The starting design is a 68-residue helical minibinder that lies across a bacterial single-stranded DNA-binding protein.

Target sequence: MARGFAHATLVGNLTRDPELRQTPNGKSVCQLGVAVGRSYKDASGQWVEATSFFDVVVWGQQGENCAKYLTKGRPVAVEGRLEQRSWEAQDGTRRSKVEIVANLVVFLGSPSGQGGDAGGGGYSGQRSSGYTPPSDLAPANDFKDIDFGEEDDIPF

Starting binder sequence: SEEFIRRVKRIFESPRFRRFMIRYLKRELGRRMPPRQFARLSDRDIYRIYQLLYRLVIRYLRWRLRNQ

Folding the sequences together gives this model.
Amino acid sequence: MARGFAHATLVGNLTRDPELRQTPNGKSVCQLGVAVGRSYKDASGQWVEATSFFDVVVWGQQGENCAKYLTKGRPVAVEGRLEQRSWEAQDGTRRSKVEIVANLVVFLGSPSGQGGDAGGGGYSGQRSSGYTPPSDLAPANDFKDIDFGEEDDIPF
Amino acid sequence: SEEFIRRVKRIFESPRFRRFMIRYLKRELGRRMPPRQFARLSDRDIYRIYQLLYRLVIRYLRWRLRNQ
């Protein structure tokens, strides 16, 4: 029987400070709330902004790093799988929600170090009237450092 | 096939495709995100988002290979 594929990629901002917890097994888990904004024209031709809110779960060392370094408002990019959690409430009703279980959380914006890294990348984009490729940040060998996350199909 | 995945990796790692995709991402994010949120993203941030998408494509292709 074929296995499904449910993934999401998002770019947004934290709605609150990360919440780090430990499971009974002693594993770290971090909860993130991520707001994803978008702009579009409605039927009357007016520009409107809409925001979607997502629950993101980050396991292990990455979760600990999120709790240590991220705060409310920080921009992030997340790539992960969609999972539905279900449970029985105290009133006997079944409840469910969909969460994004992160494979990777990228901390966007500042601070990413001294001005060399963050200043060069961020300020180059702001000072230029057009797009400036990050040629000094992306030599050909950068792709050798990309972790493709192979065989990280272990659920939490 | 593993050969197809290797070809896709070579495309994503080419400088020309990378520059095209970064330009495309910057345009699309700028059109869709609220302007003040988009202004907080540096060129380095856009490049890191490109890397994240590259990872997703390879993860999807490997999933397909295992389920066929």
């Amino acid at each position: 029987m074929a296995r499904g594929f449910a993934h999401a990629t998002l770019v947004g901002n934290l709605t609150r400070d990360p919440e780090l917890r430990q499971t009974p097994n002693g594993k770290s888990v971090c909860q993130l709330g991520v707001a994803v904004g978008r702009s579009y024209k409605d039927a009357s031709g007016q520009w409107v902004e809409a925001t979607s809110f997502f629950d993101v779960v980050v396991w292990g060392q990455q979760g600990e790093n999120c709790a240590k370094y991220l705060t409310k408002g920080r921009p992030v990019a997340v790539e992960g799988r969609l999972e539905q959690r279900s449970w029985e409430a105290q009133d006997g009703t079944r409840r469910s929600k969909v969460e994004i279980v992160a494979n990777l959380v990228v901390f966007l914006g500042s601070p990413s170090g001294q001005g060399g890294d963050a200043g060069g990348g961020g300020y180059s984009g702001q000072r230029s009237s057009g797009y400036t490729p990050p040629s000094d940040l992306a030599p050909a060998n950068d792709f050798k450092d990309i972790d493709f996350g192979e065989e990280d199909d272990i659920p939490f | 096939s593993e050969e197809f995945i290797r070809r896709v990796k070579r495309i994503f790692e080419s400088p020309r495709f990378r520059r095209f995709m970064i330009r495309y991402l910057k345009r699309e994010l700028g059109r869709r995100m609220p302007p003040r949120q988009f202004a907080r993203l540096s060129d380095r941030d856009i490049y890191r988002i490109y890397q994240l998408l590259y990872r997703l494509v390879i993860r999807y292709l490997r999933w397909r290979l295992r389920n066929q």

The binder's fourth helix runs over the target's strands, setting I49 against target V11 and L108, L52 against target A77, and W63 against target F5. Binder P34, in a loop, meets target G37, while binder Y50 and Y54 touch F143 in the target's tail. All structures and all gains or losses in binding described here are computed predictions, unchecked by experiment. Each round makes replacements in the incumbent, the best binder so far.

Round 1 tries K26R+R32Y+Y54F. K26 has no stable partner, R32 shares a backbone hydrogen bond with target S39, and Y54 touches target F143, I146 and F148. The set is expected to reduce affinity. Y32 keeps the backbone bond and R26 stays free, but F54 lets go of the tail and binder R40 loses target G73 and P75. These losses may explain the result, though no single replacement can be blamed.

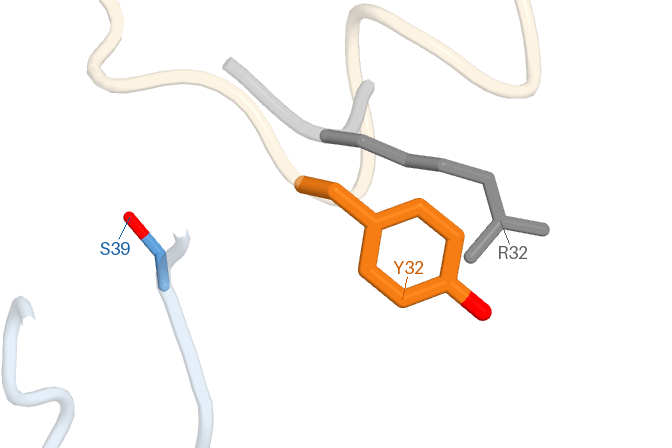
R32Y beside target S39, with the old side chain gray, the new one orange and the target in blue. Only one of the repeated predictions is pictured each time, with dashes for its possible hydrogen bonds; the text counts only contacts that most of the models share.

Round 2 makes L52E+R66K. L52 rests on target T9, A77, V78 and E79, and R66 forms a salt bridge with target E151. The pair is expected to hurt greatly. The variant cannot be placed reliably, but a carboxylate in a largely nonpolar site beside acidic target E79 is a plausible cause.

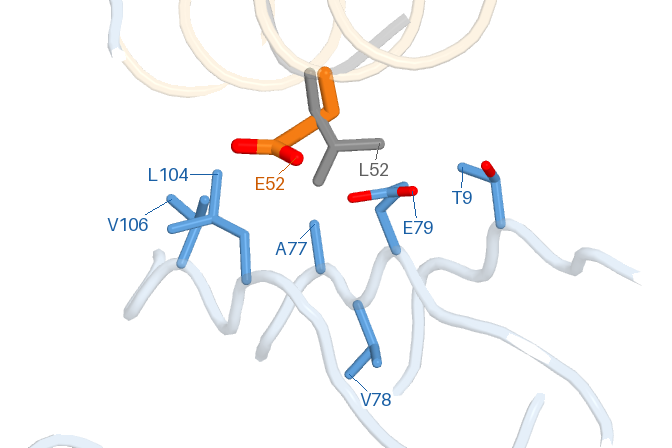
L52E laid onto the earlier pose, among target T9, A77, V78, E79, L104 and V106.

In round 3, R18A+I22V shortens two side chains of the second helix, where R18 touches target F143 and I22 has no lasting contact. This is expected to enhance affinity, and both replacements enter the incumbent. A18 still touches target F143 and V22 remains free, so the contacts do not explain the gain.

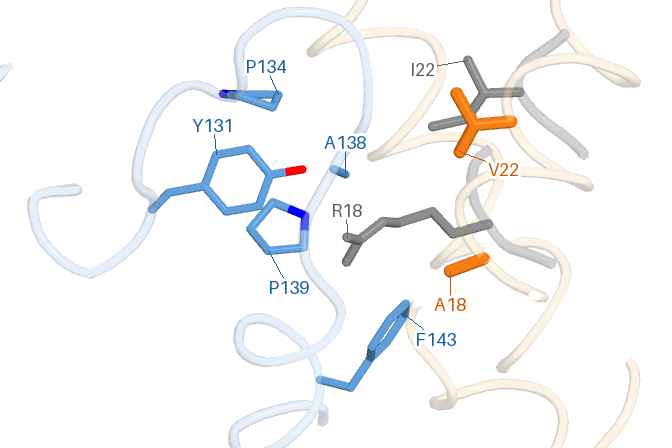
R18A+I22V with target Y131, P134, A138, P139 and F143.

Round 4 introduces P34D+L41Y in the binder's loops. P34 lies against target G37, R38 and E49, and L41 against target L108. Together they are expected to reduce affinity sharply. No dependable pose emerges; repulsion from target E49 or crowding by the tyrosine could contribute.

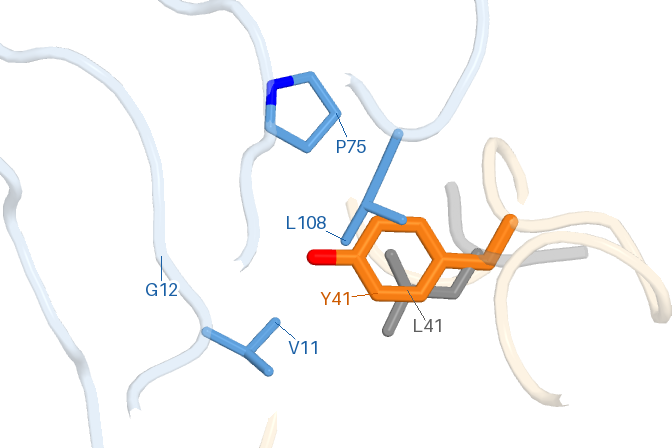
L41Y with target V11, G12, P75 and L108.

Round 5 combines P34W+D43N+R66Y. P34 sits on target G37, R38 and E49, D43 is near the like-charged target D136, and R66 pairs with target E151. The combination is expected to hurt. In a shifted pose, W34 touches target V36 and hydrogen-bonds to the backbone of target G37, N43 reaches target F148, and Y66 disengages. Losing the salt bridge and the bonds to target S39 and G73 may outweigh the new contacts.

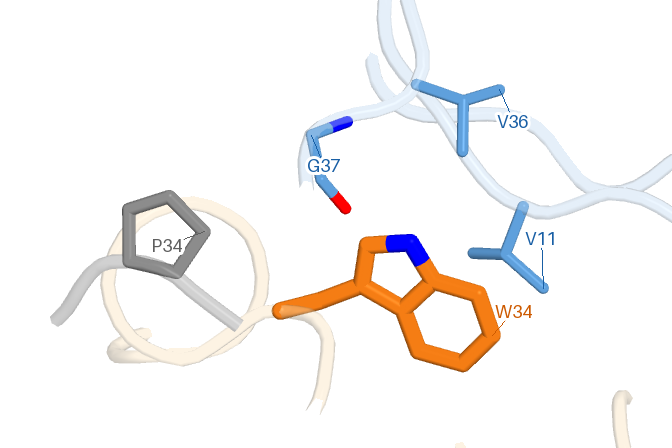
P34W near target V11, V36 and G37, with the old binder laid onto the new pose.

Round 6 makes R32T+Y47G+N67D. R32 and N67 bond to the backbones of target S39 and R3 respectively, and Y47 leans on target A138, D142 and F143. These replacements are expected to help, and all are kept. T32 preserves the backbone bond, G47 leaves the tail, and D67 forms a salt bridge with target R3, while a change of pose brings binder M33 to target V11. The charge pair or the removal of a bulky ring may be responsible, but their effects cannot be separated.

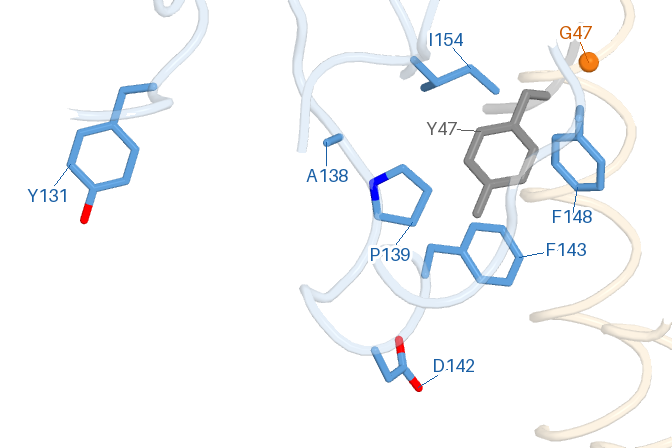
Y47G with target residues including A138, D142 and F143.

Round 7 tests L56H alone, at a leucine touching target H7 and E79. It is expected to enhance affinity and joins the incumbent. H56 fits against target F5, H7 and A8 and hydrogen-bonds to target T9, and the binder resettles with Q37 on target N13. Histidine probably suits this partly polar patch because it offers both a flat ring and hydrogen-bonding nitrogens.

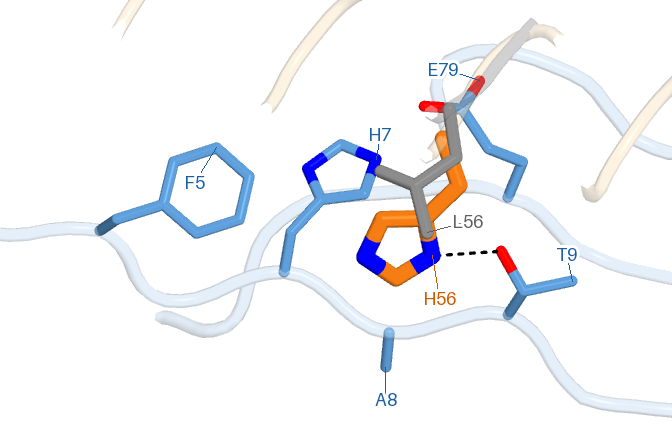
L56H among target F5, H7, A8, T9 and E79.

In round 8, R40Q replaces an arginine that bonds to the backbone of target G73 and rests on target P75. Predicted affinity is essentially unchanged, so the incumbent stays. Q40 keeps target P75 and bonds to target N13 instead, apparently an even exchange.

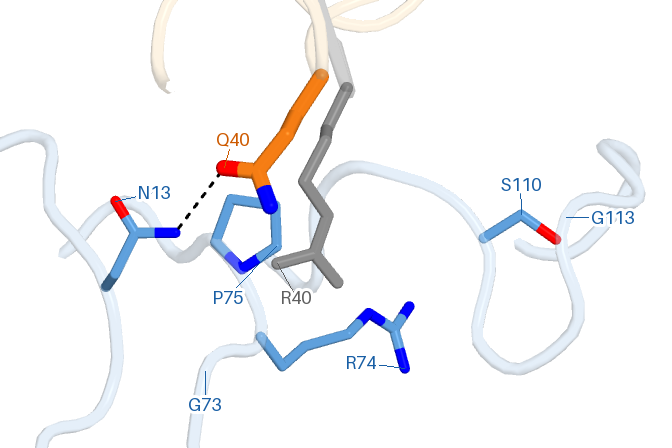
R40Q with target N13, G73, R74 and P75.

Round 9 tries S14N, at a loop residue without a persistent target contact. The replacement is expected to be neutral and is not kept. N14 is also unengaged, which probably explains the indifference.

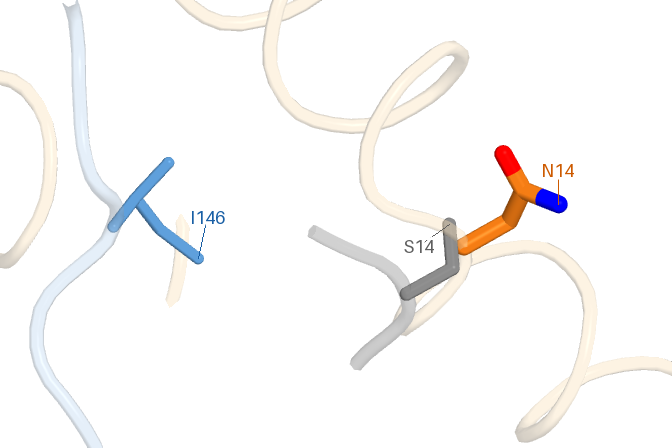
S14N with target I146.

Round 10 applies P34D by itself, with the proline now touching target G37 and E49. It is expected to hurt severely. D34 holds no stable contact, and the binder moves. This replacement could therefore account for round 4 without L41Y. Since tryptophan also appeared in a losing set, proline's compact, rigid ring may matter, with aspartate adding repulsion from target E49.

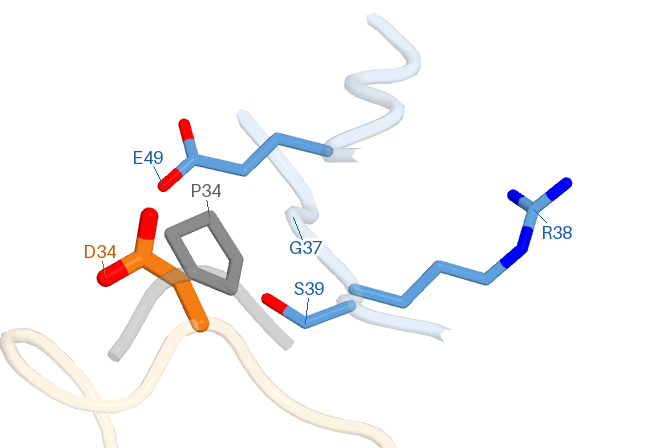
P34D beside target G37, R38, S39 and E49.

Round 11 makes I58M, at a position that no longer touches the target consistently. Affinity is expected to stay about level, and I58 remains. The methionine finds no partner either, so the swap probably matters little to the interface.

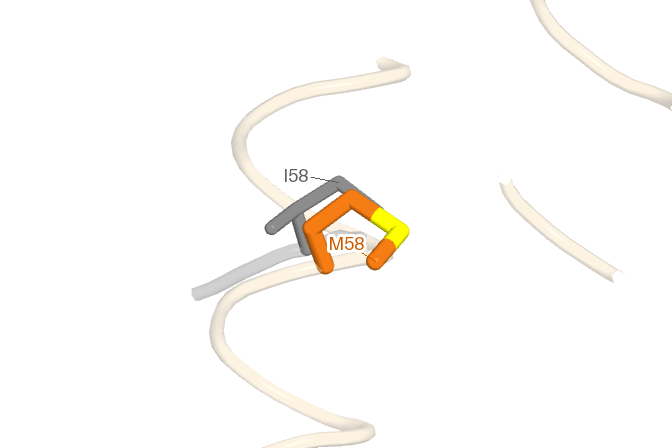
I58M, with no target residue near enough to draw.

Round 12 brings V22L+K26M+Q51V. Of these positions only Q51 engages the target, at its F143 and F148. The set is expected to reduce affinity. V51 retains only target F148, L22 picks up target F143 and I146, and M26 stays free. Valine's poor fit to helices might contribute, but the contacts give no clear cause.

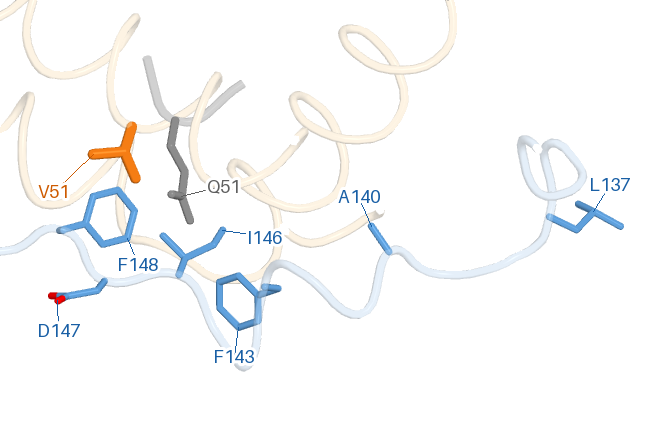
Q51V with target residues including F143, I146 and F148.

Round 13 tests R19Y+Q51F, where R19 is unengaged and Q51 touches target F143 and F148. The pair is expected neither to help nor to hurt, and is set aside. Y19 remains free, while F51 lies on target I146 and F148, seemingly trading one tail contact for a similar one.

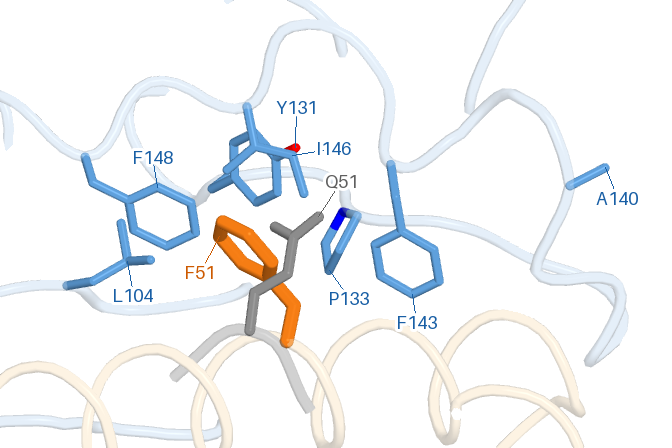
Q51F with target residues including L104, F143, I146 and F148.

Round 14 introduces E13I+R19Y+R31Q. E13 touches target F143, R19 has no regular partner, and R31 grazes target S39. This variant is expected to hurt binding. I13 moves to target F148, Y19 reaches target P139, and Q31 still only brushes target S39. The altered pose puts binder D43 near target D142, a repulsion that may contribute.

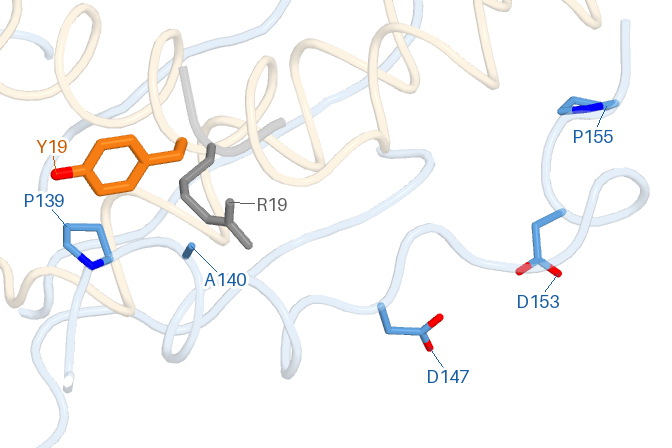
R19Y with target P139, A140, D147, D153 and P155.

Round 15 makes F12L+R44Y+R66E. F12 lightly touches target F143, R44 is free, and R66 now sits near the like-charged target R3. The replacements are expected to reduce affinity. L12 loses its contact, although Y44 meets target Y131 and E66 forms a salt bridge with target R3. These mostly favorable-looking contacts leave the decline unexplained.

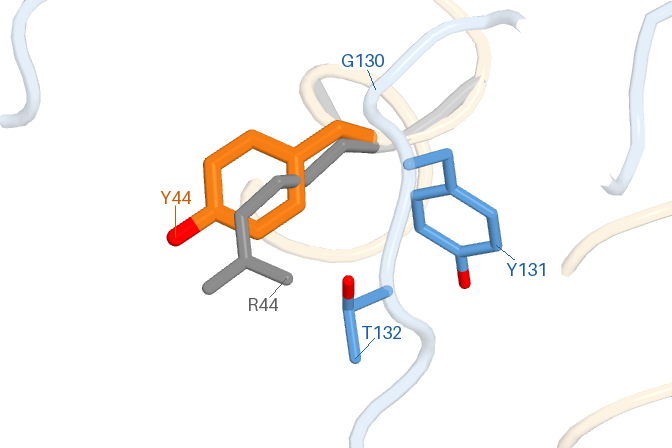
R44Y near target G130, Y131 and T132, with the old binder laid onto the new pose.

Round 16, T32R+G47Y+R66E, restores two starting residues and repeats the charge reversal. T32 bonds to the backbone of target S39, G47 is free, and R66 lies near target R3. The set is expected to hurt. R32 keeps the bond, Y47 returns to target D142 and F143, and E66 pairs with target R3. This fits a preference for T32 or G47, but R66E, shared with round 15, could also be responsible.

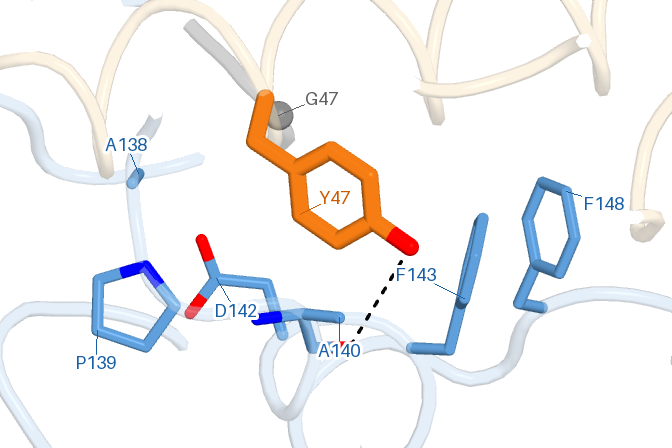
G47Y with target residues including A138, D142, F143 and F148.

Round 17 tries R48M, at an arginine that lies on target V106 and bonds to the backbone of target F107. Little change in affinity is expected, and the incumbent stands. M48 loses the bond but keeps target V106 and adds target P133, suggesting that nonpolar contact can compensate.

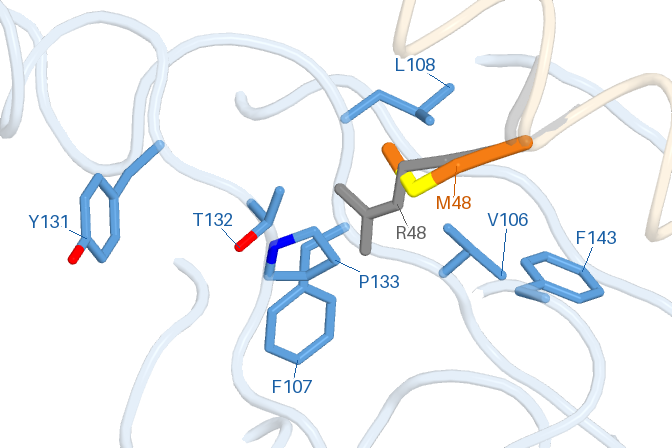
R48M with target residues including V106, F107 and P133.

The best design is the incumbent from round 7, R18A+I22V+R32T+Y47G+L56H+N67D. Its replacements are together expected to enhance affinity greatly over the start, and its interface is modelled with confidence.

Final binder sequence: SEEFIRRVKRIFESPRFARFMVRYLKRELGRTMPPRQFARLSDRDIGRIYQLLYRHVIRYLRWRLRDQ

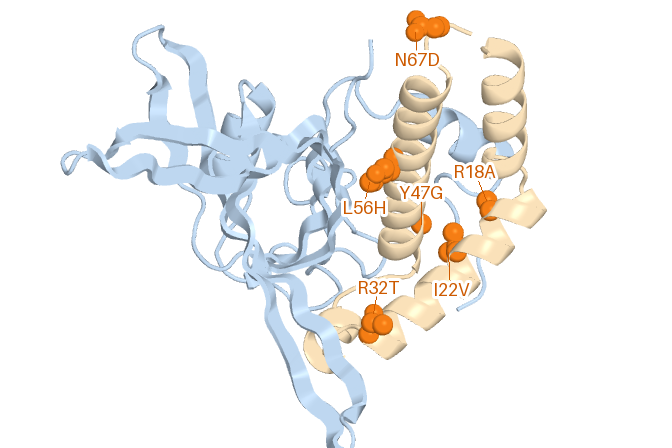
The final complex, with the target pale blue, the binder pale orange and the side chains that differ from the start as orange spheres.

Against this target, the predictions favor a helix with a nonpolar center on the strands: binder I49 on target V11 and L108, and L52 on target A77, L104 and V106. Further along, they favor a hydrogen-bonding ring at binder position 56, the only gain traced to a single replacement. Binder R59 pairs with target E79, Y60 and W63 cover target F5, and Y50 meets the tail, though these, like I49, were never varied. Outside that helix, proline is preferred at binder position 34, while position 32 bonds through its backbone with every side chain tried.

Small residues at binder positions 18, 22 and 47, threonine at 32, tyrosine at 54 and an acid at 67 are supported only by combined replacements. Binder positions 14, 40, 48 and 58 tolerate the alternatives tested. The predictions argue against aspartate at 34, probably against an acid at 52, and against assuming that an extra tail contact or salt bridge will improve a design.